# Fitting a minibinder to the sheet edge of a methyltransferase

## The target surface

On methyltransferase type 11 from Halobacteriales, the edge of a beta sheet lies beside a patch of nonpolar side chains, with charged residues around the rim. This is the surface covered by a 77-residue minibinder. Every structure and binding outcome described here is computed rather than measured.

Target sequence: MPPADGARLRAGIDLADGSVRRGVDLGGGPGRGARAVGEVDWTVVDVADGMLRRARRRGLTAVTGDATRLPVREGTVDAVLVVDALHHMPDHETVLCEVARVLRPGGVVVLREFDPRTVRGRALVAAEAAVGFGSTFRTPDSLAGALERAGLSARVLDRGFGYTVAGVA

Starting binder sequence: MEVDLNLDKKDLKELKKLLPKDAKVYKKDGILYIVAPSKLSPKGKIKMILPLDEEGKISSSKVIEKLKMFGFEIKSK

Computed backbone of the complex, before any changes:
Amino acid sequence: MPPADGARLRAGIDLADGSVRRGVDLGGGPGRGARAVGEVDWTVVDVADGMLRRARRRGLTAVTGDATRLPVREGTVDAVLVVDALHHMPDHETVLCEVARVLRPGGVVVLREFDPRTVRGRALVAAEAAVGFGSTFRTPDSLAGALERAGLSARVLDRGFGYTVAGVA
Amino acid sequence: MEVDLNLDKKDLKELKKLLPKDAKVYKKDGILYIVAPSKLSPKGKIKMILPLDEEGKISSSKVIEKLKMFGFEIKSK
């Protein structure tokens, strides 16, 4: 799995209106997205205690939480990162609605995912199916559409096996 | 509160007083742990970890900001 491109994530963060001080790294586990964009005060939110332990080892604030019912006050977050995590989450529509709820007006979500319509993407889908992960992968345009339905202004920042999409609240 | 918390016994007691009685507040290995009910997670308690700086301190305003952001109930008189 290639690492997320920090410059691409930062380009997404820069779409926010105003300063970006407080962020949530949703499903980020060891906090790789947060480390790639280091000037924001990131909090890792994840359902698993083991992932909190990993975030602890990397010096990140972390909170247990369910992506479909984020334990985050509405309108308090400047930016959300979802890096290599959405495909493991159930009910993407509800997750993105929760992301939209916690973002302040002009805040941004930046997602990195893998396009199942590419050759490498088809291999990844098959590999995760073989392990039984129950993952749901989206194309860049499908993810942009889901962001729009959640009330965010979507922008595809790059395409390929690994791609980046942003949504502005 | 604009002071750095040293998180000695006294500071931990003061933090715990701001939270419901069944909250747990403790320091271990340079990390502040808070486990408490949150209005934003009605099914149970939320566990939060906050790293401390090299001197074992953390800004009180940062702790309060995180408690409010994640819906931890903060007592007032």

The binder's third strand pairs with the target's sheet, its K47 and I49 forming backbone hydrogen bonds with target T64 and A62. The preceding loop sets binder L40 against target P71, V72 and R73. From the binder's second helix, F70 reaches a patch made of target T43, V45, V63, P71 and V72, while E65 and K66 form salt bridges with target R22 and D41, respectively.

Each round edits the best design so far, called the current lead, and is judged against it. All edits are to binder residues.

## The loop and the paired strand

Round 1 tries S38N. If this edit is applied to the binder, predicted binding goes up. The serine, in the loop before the third strand, has no lasting contact with the target, and the asparagine only grazes target P71. Nearby, binder P42 gains contact with target D66 and binder I46 with target V63, although binder M69 loses target V72. The benefit may therefore come from the way the loop settles. S38N is carried forward.

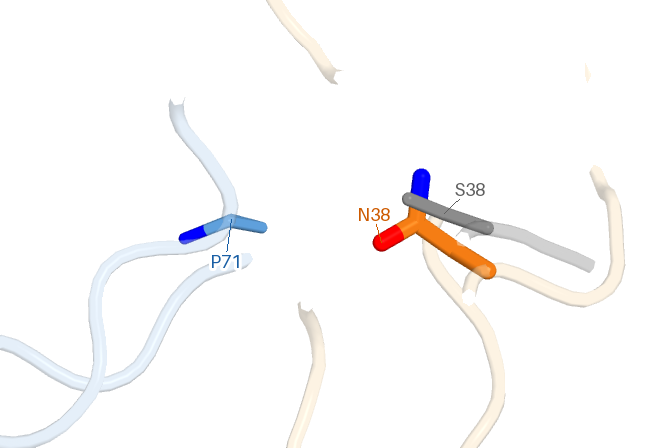
S38N beside target P71, with the old side chain in gray, the new one in orange and the target in blue. These views use one predicted model apiece and draw its polar contacts as dashes; the discussion ignores those that don't recur across predictions.

Round 2 tries L40K+L50T+P51G. By the model's reckoning, this variant is a far weaker binder than the current lead. In the loop, K40 keeps the leucine's contact with target P71 but loses V72 and brings a positive charge near target R101. On the strand, T50 adds a hydrogen bond to target T61, but G51 only brushes target L60, where proline covered G59, L60 and T61. Repulsion and lost packing are both plausible causes, and this round cannot separate them. The edits are dropped.

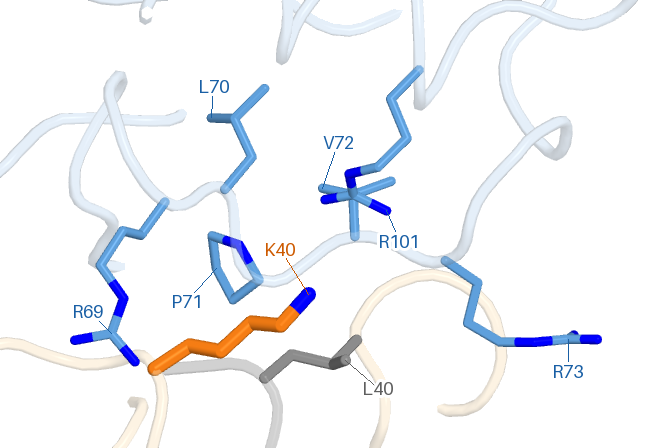
L40K among target residues including P71, V72, R73 and R101.

## The helix and its neighbouring strands

Round 3 tries F70E. Swapping it in is predicted to leave a far weaker binder. The phenylalanine lies across the target patch around V45, V63 and V72, whereas the glutamate variant cannot be placed reliably on the target. A likely reason is the cost of taking a carboxylate out of water and putting it among valines. The current lead stands.

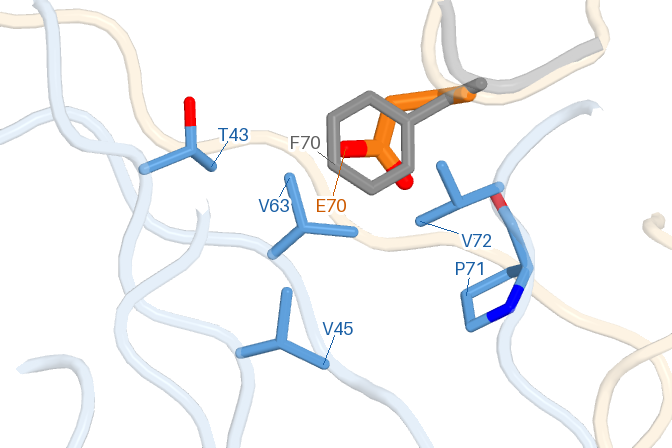
F70E laid onto the earlier design's pose, with target T43, V45, V63, P71 and V72.

In round 4, P51Y+M69A+F70M greatly weakens predicted binding. In the current lead, P51 rests on target G59, L60 and T61, the M69 backbone bonds to that of target R73, and F70 occupies the patch. The variant has no dependable bound arrangement, so its contacts cannot show which edit is responsible. None is kept.

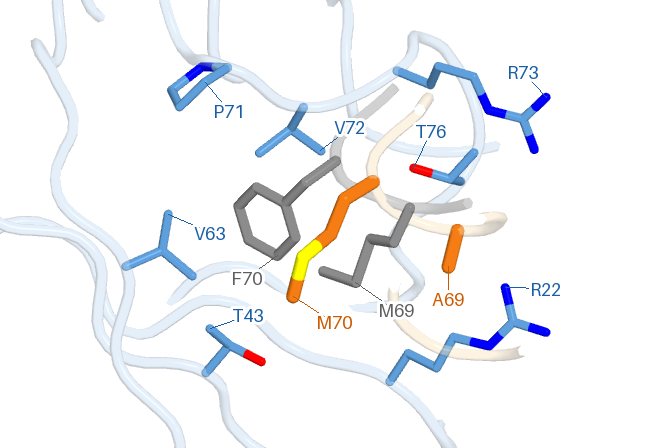
F70M and M69A laid onto the earlier design's pose, near target R22, T43, V63, V72 and R73.

Round 5 tries L50I. With it, the modelled binder holds the target about as firmly as before. Leucine at this strand position leans on target T61, and isoleucine makes only glancing contact there. The exact fit seems to matter little between these similar nonpolar side chains. The current lead keeps L50.

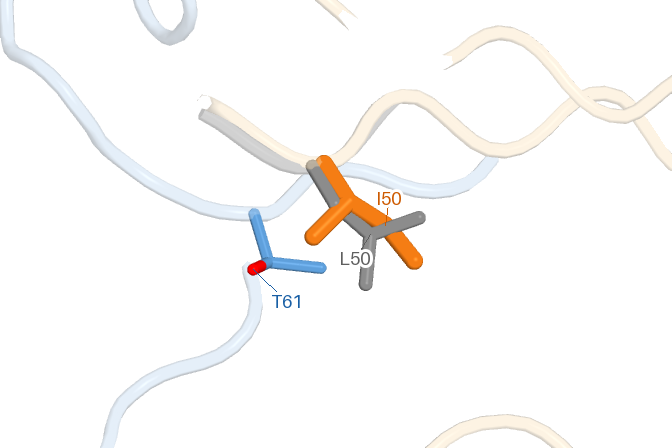
L50I next to target T61.

Round 6 tries I31L+I46V+F70R. If these edits are introduced, binding is expected to weaken sharply. Beforehand, I31 on the second strand touches target R56, I46 on the third meets target V63 and P71, and F70 covers the patch. Afterwards the binder's position is uncertain. A charge at position 70 is the natural suspect, given round 3, but the two conservative edits may contribute. All three are discarded.

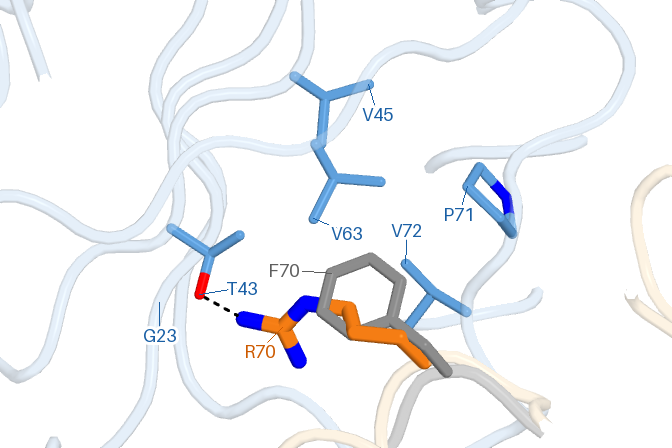
F70R with target G23, T43, V45, V63, P71 and V72.

## From the sheet edge to the nonpolar patch

Round 7 tries D4I+P42A+K47L. If these edits are applied, predicted binding rises. Loop position 4 makes no stable contact with the target before or after. A42 keeps the proline's contact with target R69 and gives up D66. L47 preserves the strand's hydrogen bonds to target T64 and also rests against that residue.

Backbone pairing can survive a change of side chain, and a leucine can add nonpolar contact with the threonine across from it. That may explain the gain, although K47L is never tested alone. All three edits enter the current lead.

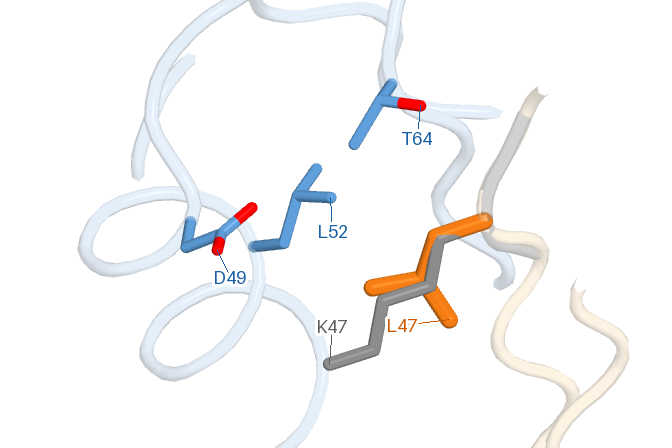
K47L with target D49, L52 and T64.

Round 8 tries Y33E+P51L+K66N. The model rates this variant a much weaker binder than the current lead. Y33, on the second strand, only skims target R56, while P51 fits against the target loop from G59 to T61. K66 forms a salt bridge with target D41, hydrogen bonds to T43 and touches T61. No trustworthy placement emerges for the variant. A short, neutral asparagine cannot keep the salt bridge, and replacing proline may loosen the strand, but the cause stays unresolved. The edits are dropped.

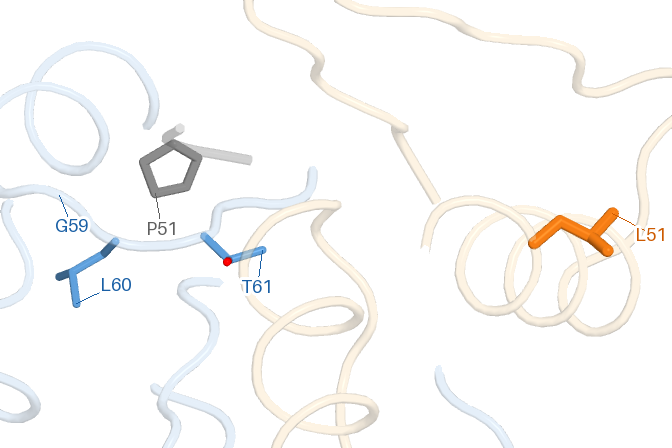
P51L laid onto the earlier design's pose, with target G59, L60 and T61.

Round 9 tries K66G+M69I+F70E. Swapping in this set leaves a far weaker binder in the prediction. The original helix residues engage target D41, R22, R73 and the nonpolar patch, among others, and the variant finds no well-defined position. F70E was very damaging alone and could account for the result. Glycine and beta-branched isoleucine also tend to suit a helix less than the residues they replace. The current lead is unchanged.

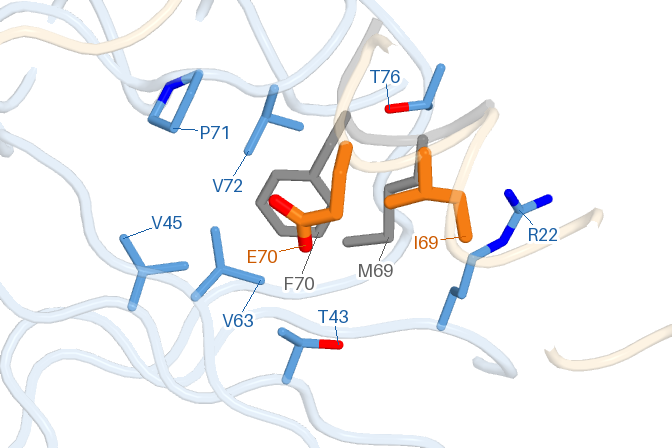
M69I and F70E laid onto the earlier design's pose, near target R22, T43, V45, V63 and V72.

In round 10, F70L leaves predicted binding essentially unchanged. Of the patch that phenylalanine spans, leucine retains only target V63. Elsewhere, binder A42, M48 and M69 gain contacts with target D66, T61 and T43, respectively. A smaller nonpolar side chain appears tolerable here, perhaps because other residues take up the slack. With no clear gain, F70 stays.

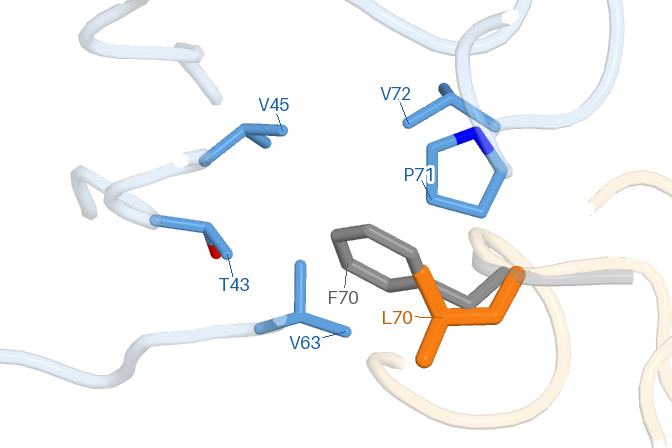
F70L with target T43, V45, V63, P71 and V72.

## The charged rim and the surface within it

Round 11 tries L40Q. With this edit, the modelled binder holds the target far less firmly. The leucine lies against target P71 and V72 while its backbone bonds to target R69. Glutamine keeps P71, trades the packing against V72 for a hydrogen bond to its backbone, and loses the bond to R69. Binder A42 loses contact with R69 too. The new polar bond apparently cannot replace a nonpolar side chain that seats the loop, a reading that also fits L40K in round 2. L40 is retained.

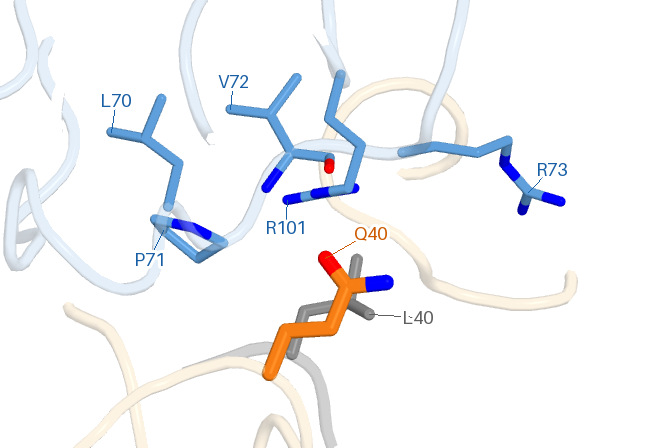
L40Q with target L70, P71, V72, R73 and R101.

Round 12 tries K45Y+S60K+K62R. If these edits are introduced, binding is predicted to improve. On the strand, Y45 lightly touches target T64, where lysine had no settled contact. On the helix, position 60 has no steady partner in either form. K62 only grazes target D41 and T61, but R62 forms a salt bridge with the first and a hydrogen bond with the second.

Arginine's broad guanidinium group can serve several acceptors at once, which makes K62R the likeliest contributor, though it is not isolated. All three edits are carried forward.

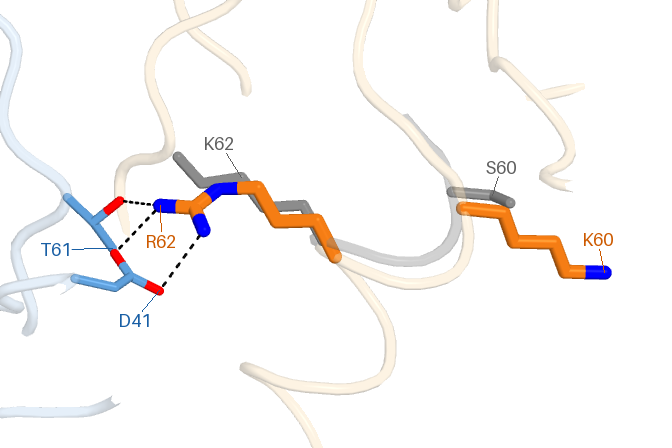
K62R and S60K with target D41 and T61.

Round 13 tries M48F+I49L+E65K. If this set is applied, computed binding goes down. F48 meets target V63 as methionine did. L49 keeps the backbone bond to target A62, but its packing moves from target R56 and A62 to L52. K65 escapes the glutamate's repulsion with target D41, yet forfeits the salt bridge to R22 and finds no new partner. Binder L40 also loses its bond to target R69, and binder P51 its contact with target T61. The lost salt bridge, the altered strand packing or both may be responsible. The edits are not kept.

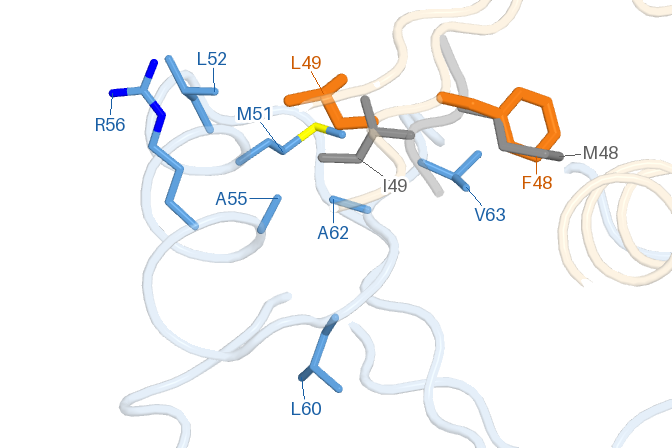
I49L and M48F among target residues including L52, R56, A62 and V63.

Round 14 tries L50R+F70Y+F72Y. By the model's reckoning, the variant binds far more weakly than the current lead. Before the edits, L50 is in slight contact with target T61, F70 covers the patch, and the backbone of loop residue F72 bonds to target R73. The variant's placement is too uncertain to interpret. A tyrosine hydroxyl at position 70 may be hard to accommodate among valines, but the other edits cannot be ruled out. The current lead stands.

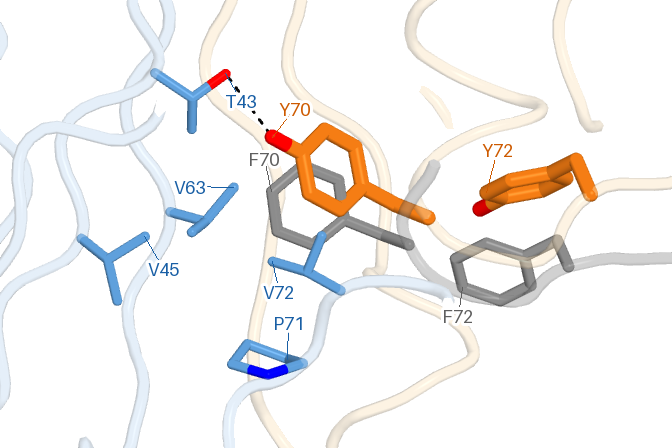
F70Y and F72Y with target T43, V45, V63, P71 and V72.

Round 15 tries F70W. Swapping it in is expected to leave a far weaker binder. Tryptophan keeps the phenylalanine's contacts and also reaches target V24. However, binder K39 and L40 lose their backbone hydrogen bonds to target R69, and binder E65 no longer nestles against target R22. The larger ring probably nudges the binder out of position, so that more contact locally costs contact elsewhere. The edit is dropped.

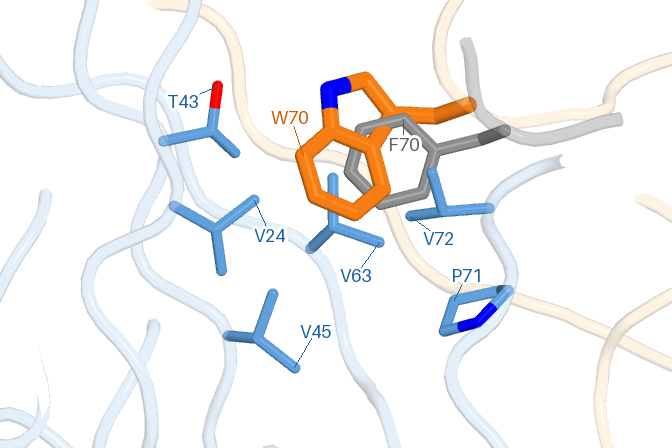
F70W with target V24, T43, V45, V63, P71 and V72.

## The whole interface

The best design is the one from round 12, carrying D4I+S38N+P42A+K45Y+K47L+S60K+K62R. It is predicted to bind far better than the starting design, and its interface is modelled with confidence.

Final binder sequence: MEVILNLDKKDLKELKKLLPKDAKVYKKDGILYIVAPNKLSAKGYILMILPLDEEGKISKSRVIEKLKMFGFEIKSK

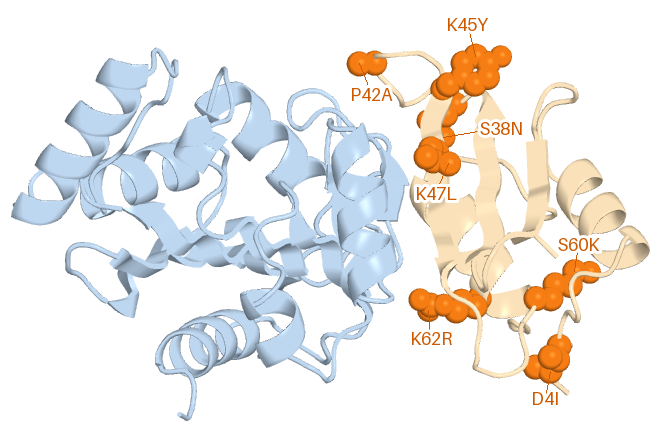
The final complex, with the target in pale blue, the binder in pale orange and side chains that differ from the start as orange spheres.

The predictions favor a binder whose strand pairs through positions 47 and 49 with target T64 and A62, supported by two nonpolar anchors. One is leucine at position 40, against target P71 and V72. The other is a medium-sized side chain at position 70, where phenylalanine and leucine serve about equally. Around the rim, the favored design sets R62 and K66 against target D41 and E65 against target R22, and it keeps L47 and P51 on the strand, though the evidence for these comes only from combined edits. Asparagine at loop position 38 helps on its own.

The predictions argue against polar or charged residues at position 40, and against a charge or a ring as large as tryptophan at position 70. At either anchor, they disfavor an extra local contact that comes with the loss of the loop's hydrogen bonding to target R69.